# Designing a minibinder for a Bacillaceae polymer-forming cytoskeletal protein

A phenylalanine stands out at this site, on a strand just past a glycine-rich turn. The target is a polymer-forming cytoskeletal protein from Bacillaceae, or possibly one domain of it. All structures and binding effects described here were computed, and none was measured in a laboratory.

Target sequence: MFSKHEKQVSNVDTVIGSASKFQGDLNSQASIRIDGEFKGNITCNGDVVIGGEGKVEADVTGRDLTVAGQIDGNVHASGTLRIEATGVINGDITMGVLVIDEGGTFTGRSNMIVDDSKKSKKAKQDSQNEEQVS

Starting binder: SKLEEILKFLKNIPKNVKVKAKPGSPAAKIQQLMQKLGETKDEKERKKLLLELIDIFEKHVDEKMVKNYVTFLESNGFYDALLKFKEEQ

In silico complex, binder last:
């Protein structure tokens, strides 16, 4: 019995557990959680969560990324990149919004996606409570 | 003109960069100063706030959260401009 108003991230479709090691290209249309070791490339159209035990040597592309573990590689978040207190990113980061919790860090270059030339309507608006059922 | 471009960039950082630092920490002060820089129009006060901001960067760059700000500014070409602004004062 699943609610559908959970930010479009209905659920995590792929989980790599802390005892697992993977190597390769991971492509997903849905959200991913990684708590183990991963080497290669990650391309996700949904959200990506790297848990505190996650160790990722990869370029990672996703919508919203939350990092509590370690990424060695370049990160592209089309939305929000959040580095939690234990999170470490070694590589270049690109994001629309950057949130860093106390203790989180990145080393590398940052590039902020500027959405100035077009106005996406999407809806996340608090002052209006615009409910666009979709 | 150069100062105005730095101020425009710094004004946008508080909206798109959220650093959840401990109250009273240097990183928390940086965020407060950037917010104030976006709100004030008095040129003398802007200059004072910029110098205060640069002082925190220089004194605390070995702290992770401050280094995150410095790395971000370096990546976007504004840190050297801030240091040069200070030297010209």
């Amino acid at each position: 019995m699943f609610s559908k108003h959970e930010k479009q991230v209905s659920n995590v479709d792929t989980v790599i557990g802390s005892a697992s090691k993977f190597q390769g290209d991971l492509n997903s249309q849905a959200s991913i959680r990684i708590d183990g070791e991963f080497k290669g490339n990650i391309t996700c159209n949904g959200d990506v969560v790297i848990g505190g035990e996650g160790k990722v040597e990869a370029d990672v592309t996703g919508r919203d990324l939350t990092v509590a573990g370690q990424i060695d590689g370049n990160v592209h978040a089309s939305g929000t990149l959040r580095i939690e207190a234990t999170g470490v990113i070694n590589g270049d980061i690109t994001m629309g919004v950057l949130v860093i919790d106390e203790g989180g860090t990145f080393t590398g270059r940052s590039n902020m996606i500027v959405d100035d030339s077009k106005k996406s309507k999407k809806a996340k608006q608090d002052s209006q409570n615009e409910e666009q059922v979709s | 003109s150069k100062l105005e471009e730095i101020l425009k960039f710094l004004k946008n950082i508080p909206k798109n960069v959220k650093v959840k630092a401990k109250p009273g920490s240097p990183a928390a002060k940086i965020q407060q100063l950037m917010q104030k820089l976006g709100e004030t129009k008095d040129e003398k006060e802007r200059k004072k706030l910029l110098l205060e901001l640069i002082d925190i960067f220089e004194k605390h760059v070995d702290e992770k959260m401050v280094k995150n700000y410095v790395t971000f500014l370096e990546s976007n070409g504004f840190y050297d401009a801030l240091l040069k602004f200070k030297e010209e004062q």

The binder's first strand paired with the target backbone from Leu98 to Glu102, while its fourth helix lay across the target's Ile100, Phe106 and Ser110. Each step edited the binder and was compared with the template, the best design up to that point.

## 1. Lys20Ile and Lys22Arg

The binder's Lys20 made backbone hydrogen bonds to the target's Ile100 and Glu102, near the like charge of target Arg82. Lys22, in the following loop, touched Glu102. Computed binding held level, so the template stayed. Ile20 kept the backbone bonds and reached target Val99, and Arg22 formed a salt bridge with Glu102, with no net benefit.

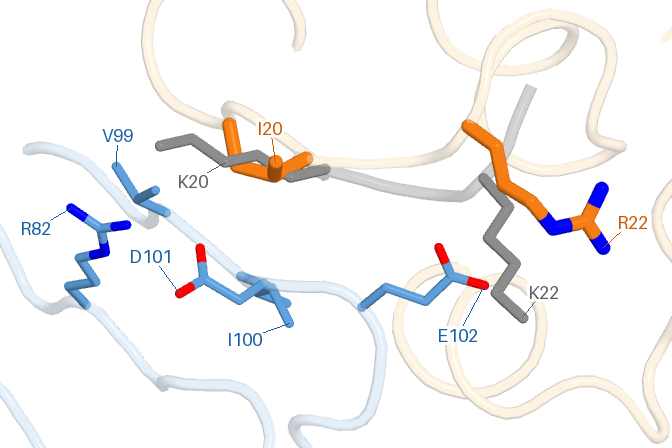
Lys20Ile and Lys22Arg near Arg82, Asp101 and Glu102, with old side chains gray, new ones orange and target residues blue. Here and below, any dashes link polar atoms that lie close in one sampled model; the discussion ignores those that don't recur across predictions.

## 2. Ala21Tyr and Thr71Trp

Binder Ala21 grazed the target's Glu102, and Thr71, on the fourth helix, rested against target Phe106. The variant was predicted to bind worse and was dropped. It could not be placed reliably, and either large ring may have crowded the interface.

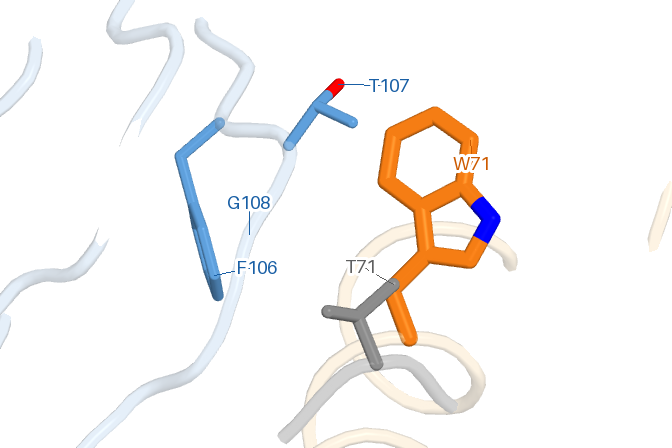
Thr71Trp beside target Phe106, Thr107 and Gly108.

## 3. Val61Ile and Thr71Asn

The binder's loop residue Val61 had no lasting target contact, while Thr71 met the target's Phe106. The prediction hardly moved, and the template stood. Asn71 still touched the ring, suggesting that another small, neutral side chain can serve here.

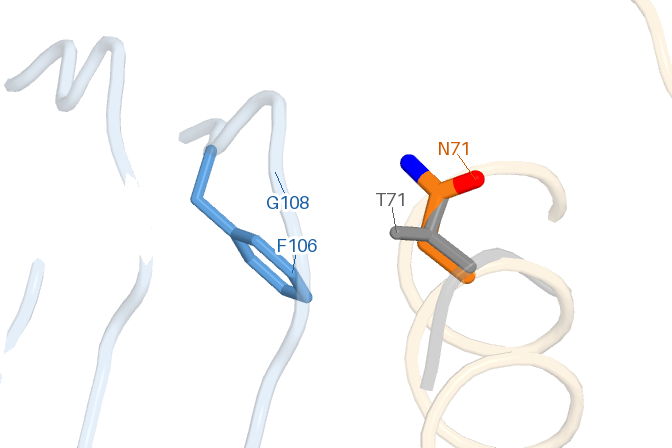
Thr71Asn beside target Phe106 and Gly108.

## 4. Lys22Ile and Ser75Gln

Binder Lys22 lay against the target's Glu102. Ser75, on the fourth helix, touched target Arg109 and Ser110 and hydrogen-bonded to the latter's backbone. The pair underperformed in silico and was discarded. No dependable complex emerged, but lost charge attraction or too long a side chain at 75 could be responsible.

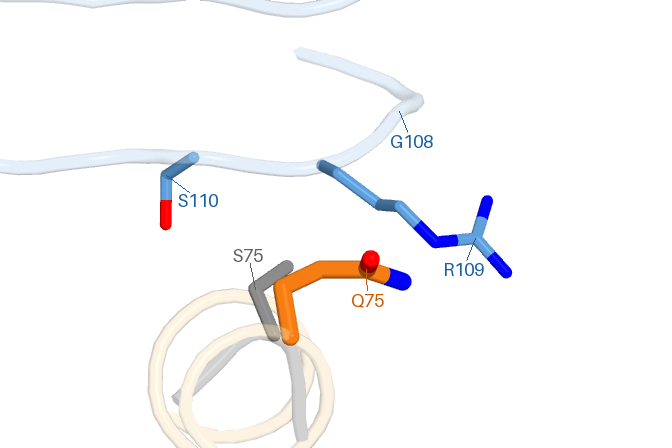
Ser75Gln, overlaid on the earlier pose, near target Arg109 and Ser110.

## 5. Lys20Ala and Asn68Asp

Binder Lys20 touched the target's Asp101, and Asn68, on the fourth helix, hydrogen-bonded to the target backbone at Gly104 and Phe106. Computed binding went down, and neither edit was kept. The pose was uncertain. Aspartate lacks asparagine's ability to donate side-chain hydrogen bonds, a plausible cost, though alanine also removed contact surface.

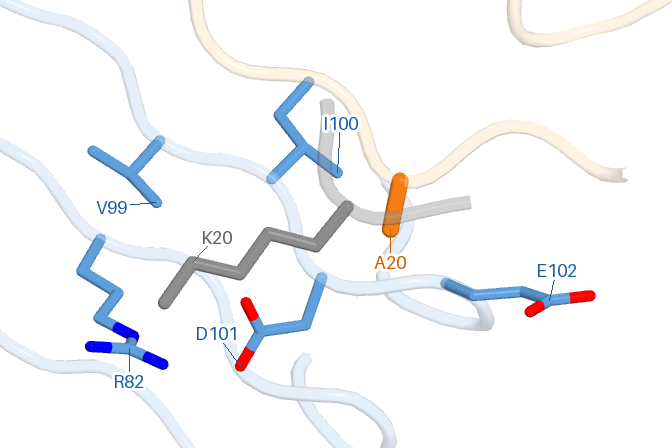
Lys20Ala near target Arg82, Val99 and Asp101.

## 6. Lys18Val and Lys20Arg

Binder Lys18 touched the target's Val99 and paired with the backbone of Leu98 and Ile100, with Lys20 continuing the pairing. The variant scored level with the template and did not replace it. Val18 preserved the contacts. Arg20 gained a salt bridge to target Asp101 but remained near Arg82, perhaps offsetting the attraction.

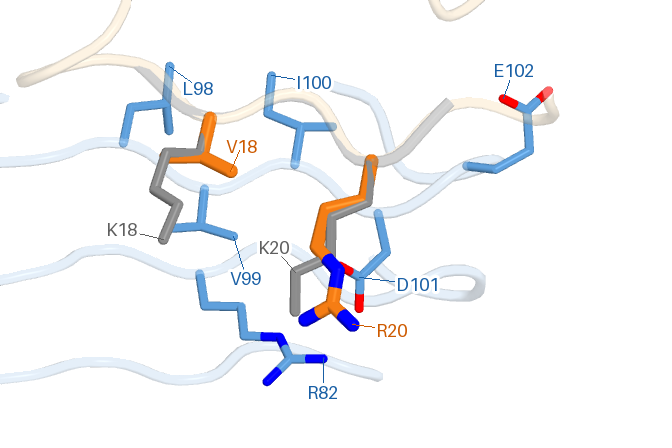
Lys18Val and Lys20Arg along target Leu98 to Glu102, with Arg82.

## 7. Asn16Phe and Ser75Glu

Binder Asn16, just before the strand, bonded to the target's Leu98 backbone and touched Met112, while Ser75 bonded to target Ser110. This design came out behind in the prediction and was set aside. Its placement was unreliable, though a second longer side chain at 75 hinted at limited room.

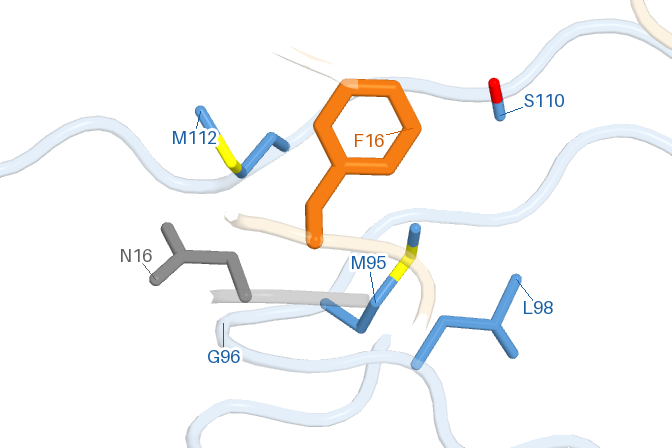
Asn16Phe near target Gly96, Leu98 and Met112.

## 8. Lys20Glu and Asn68Asp

Binder Lys20 sat near the target's Arg82 and Asp101, and Asn68 held the target backbone at Gly104 and Phe106. The variant scored below the template and was dropped. With no trustworthy pose, the cause is unclear. Asp68 was shared with step 5, but Glu20 might also have been repelled by Asp101.

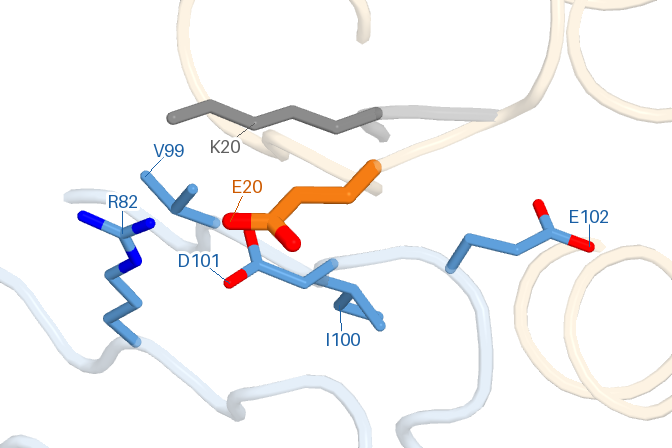
Lys20Glu, overlaid on the earlier pose, near target Arg82 and Asp101.

## 9. Lys64Pro and Thr71Asp

On the binder's fourth helix, Lys64 touched the target's Thr105 and Thr71 touched Phe106. Predicted binding fell, leaving the template in place. The complex was poorly defined. Proline may have disturbed the helix, and a carboxylate may suit the aromatic ring less than neutral threonine or asparagine.

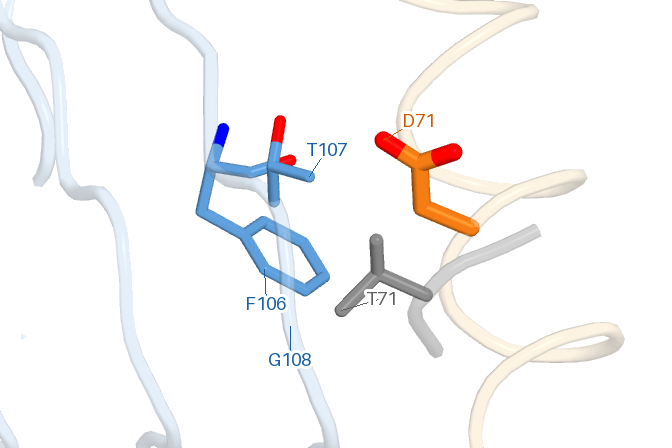
Thr71Asp beside target Phe106, Thr107 and Gly108.

## 10. Asn16Gln and Phe72Tyr

Binder Asn16 touched the target's Met112, as did Phe72 on the fourth helix, which also reached Met95 and Ser110. Computed binding was essentially unchanged, and the edits were not retained. Gln16 kept only the backbone bond to target Leu98, and Tyr72 traded the old contacts for Phe106, apparently an even exchange overall.

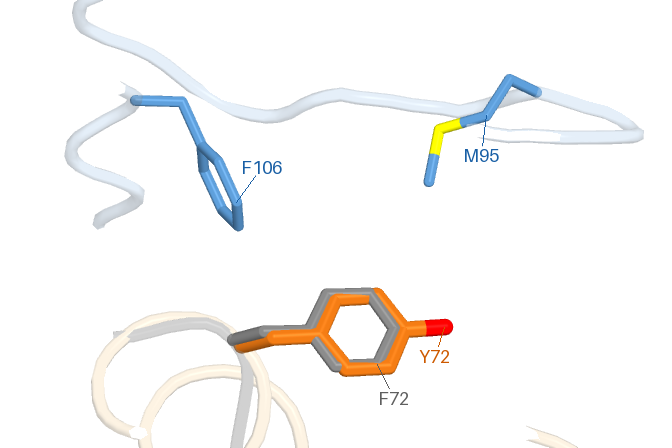
Phe72Tyr near target Met95 and Phe106, with the old binder overlaid on the new pose.

## 11. Lys22Ile and Lys64Arg

Binder Lys22 met the target's Glu102, and Lys64 met Thr105. The pair was predicted to bind worse and went no further. No convincing pose was found. Since Ile22 also appeared in step 4, losing the positive charge beside Glu102 is a reasonable, unproven suspect.

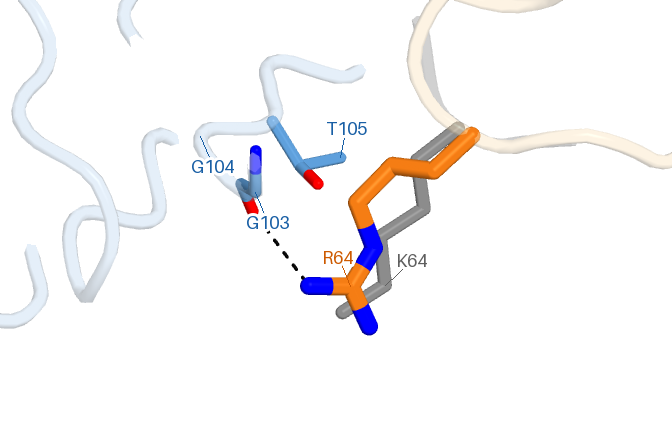
Lys64Arg near target Gly103, Gly104 and Thr105.

## 12. Lys18Asp and Lys20Glu

Both binder lysines belonged to the paired strand, touching the target's Val99 and Asp101 respectively. The variant underperformed in silico and was not adopted. Its position was uncertain, but aspartate is a poor strand former, and both acids would have approached an edge already carrying target Asp101 and Glu102.

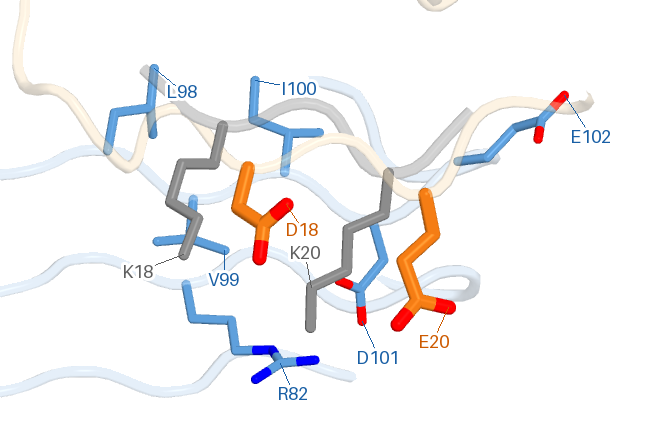
Lys18Asp and Lys20Glu along target Leu98 to Glu102, with Arg82.

## 13. Lys18Ile and Phe72Ile

Binder Lys18 lay against the target's Val99, and Phe72 against Met95, Ser110 and Met112. Computed binding went up sharply, and this design became the template. Ile18 kept the strand contacts, Ile72 met target Phe106 and Met112, and binder Val17 shifted from target Leu98 to Met112. Isoleucine probably suited both the strand and the nonpolar patch, though the credit cannot be divided.

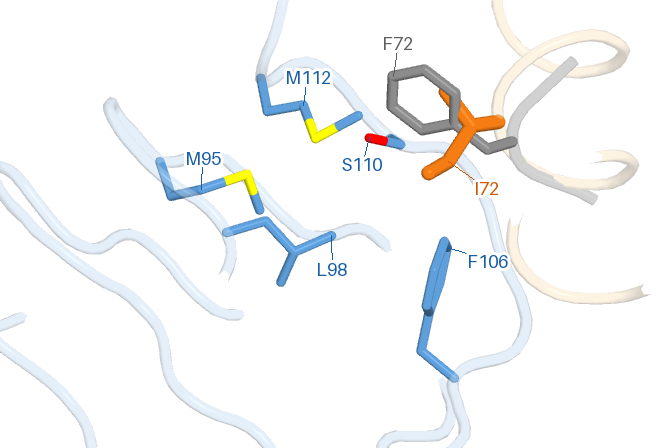
Phe72Ile among target Leu98, Phe106 and Met112.

## 14. Asn16His and Arg46Asp

Binder Asn16 now hydrogen-bonded to the target backbone at Gly96 and Leu98, while Arg46, on the third helix, had no persistent target contact. The variant scored above the template, and both edits were carried forward. His16 made the same bonds and Asp46 stayed out of contact, so the contacts do not explain the gain.

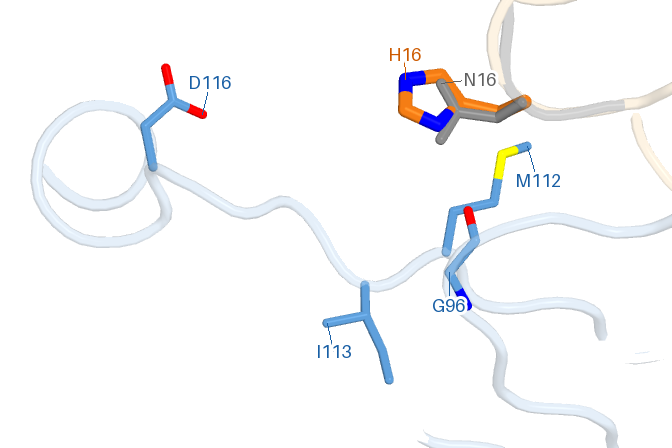
Asn16His near target Gly96, Met112 and Asp116.

## 15. Lys20Tyr and Ser75Phe

Binder Lys20 ran alongside the target's Val99, Ile100 and Asp101, and Ser75 bonded to the Ser110 backbone. The design came out far behind in the prediction and was dropped. Tyr20 kept the strand pairing, but Phe75 met target Gly108 and Arg109 without the Ser110 bond, and binder Phe9 lost target Met112. Bulk at 75 may have shifted the helix.

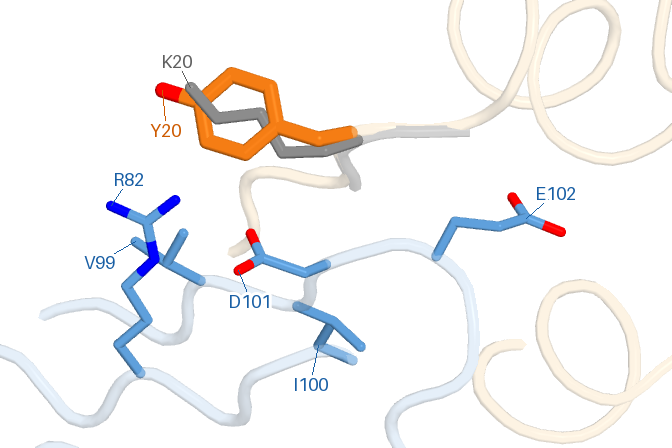
Lys20Tyr near target Arg82, Val99 and Asp101.

## 16. Phe9Tyr and Met65Tyr

Phe9, on the binder's first helix, touched the target's Met112. Met65, on the fourth, covered target Ile100, Asp101 and Glu102. Computed binding dropped steeply, so the template stayed. The variant had no reliable placement. A rigid ring may fit the turn less well than flexible methionine, or the hydroxyl at 9 may have been unwelcome.

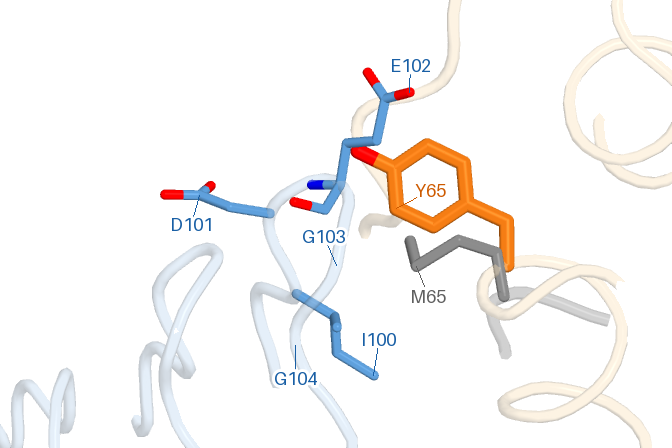
Met65Tyr beside target Ile100 to Gly104.

## 17. Lys22Tyr and Met65Pro

Binder Lys22 touched and hydrogen-bonded to the target's Glu102, and Met65 spanned Ile100 to Glu102. The pair was predicted to bind much worse and was discarded. Tyr22 lost the hydrogen bond, Pro65 reached only Glu102, and binder Lys20 lost its backbone bond to that residue. This end of the strand pairing seems to have loosened.

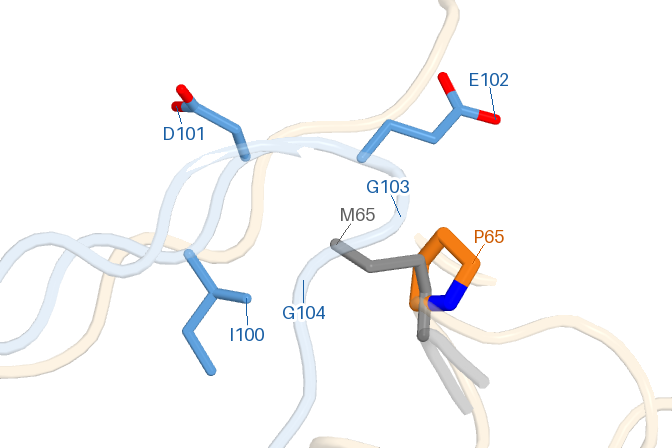
Met65Pro beside target Ile100 to Gly104.

## 18. Ile18Val and Ile72Leu

Binder Ile18 touched the target's Val99, and Ile72 touched Phe106. The variant scored below the template, and both isoleucines stayed. Val18 kept its contacts, whereas Leu72 only brushed target Phe106 and Ser110, and binder Val17 lost target Met112. That suggests shape at 72 matters, although the edit was not tested alone.

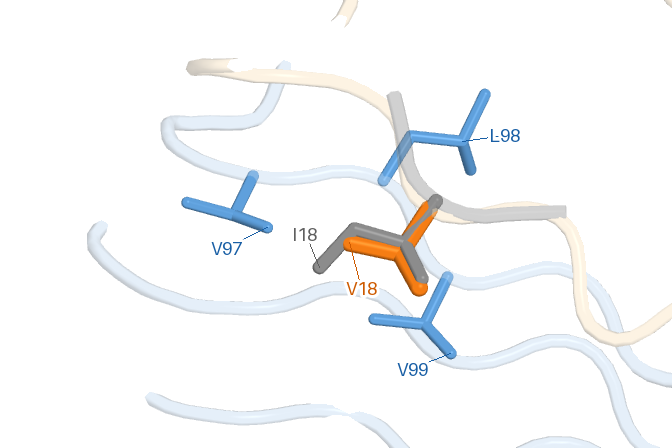
Ile18Val beside target Val97, Leu98 and Val99.

## 19. Val19Ile and Ser75Gly

Val19, in the binder's strand, just reached the target's Ile100, while Ser75 touched Arg109 and bonded to Ser110. The pair outperformed the template in silico and was kept. Ile19 settled against Ile100, and Gly75 only skimmed its old partners. Fuller nonpolar contact, more room for the helix, or both may have outweighed the lost bond.

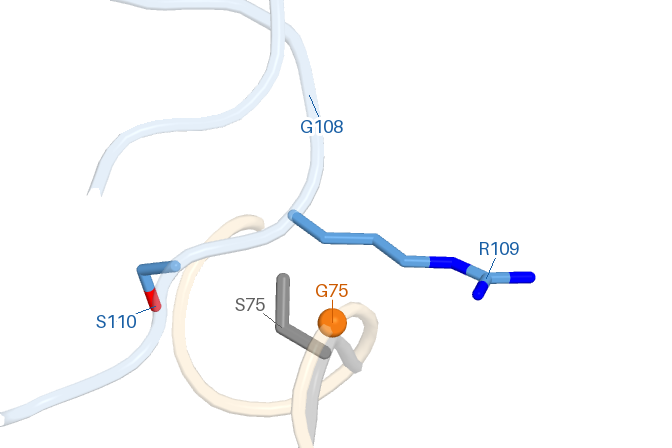
Ser75Gly near target Gly108, Arg109 and Ser110.

## What this target wants from a binder

The design from step 19 was the best overall, predicted to bind far better than the start and with a confidently modelled interface. It carried Asn16His, Lys18Ile, Val19Ile, Arg46Asp, Phe72Ile and Ser75Gly.

Final binder: SKLEEILKFLKNIPKHVIIKAKPGSPAAKIQQLMQKLGETKDEKEDKKLLLELIDIFEKHVDEKMVKNYVTILEGNGFYDALLKFKEEQ

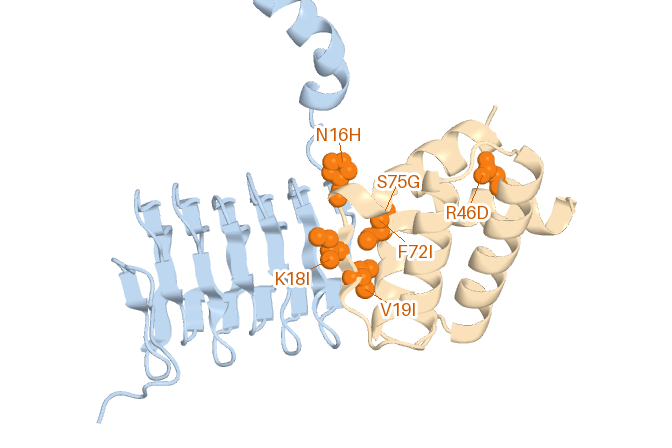
The final complex, with the target pale blue, the binder pale orange and side chains changed from the start as orange spheres.

The predictions favored a binder strand, running from position 16 to 20, paired with the target backbone at Leu98, Ile100 and Glu102. Branched nonpolar side chains suited its middle, with Val17 against the target's Leu98 and Met112, Ile18 against Val99 and Ile19 against Ile100. Histidine served at 16, and lysine or arginine at 22 beside target Glu102.

On the binder's fourth helix, they favored Met65 over the target's Ile100 to Glu102, Asn68 bonding to the Gly104 and Phe106 backbone, and a small neutral residue at 71 with isoleucine at 72 against Phe106. Position 75 did best small, and in the final model the neighboring Asn76 bonded to target Ser110.

Because edits came in pairs, each preference remains an inference. The predictions argued against acids at binder positions 18, 20, 68 and 71, proline at 64 or 65, uncharged replacements at 22, large rings at 65 or 71, and anything larger than serine at 75.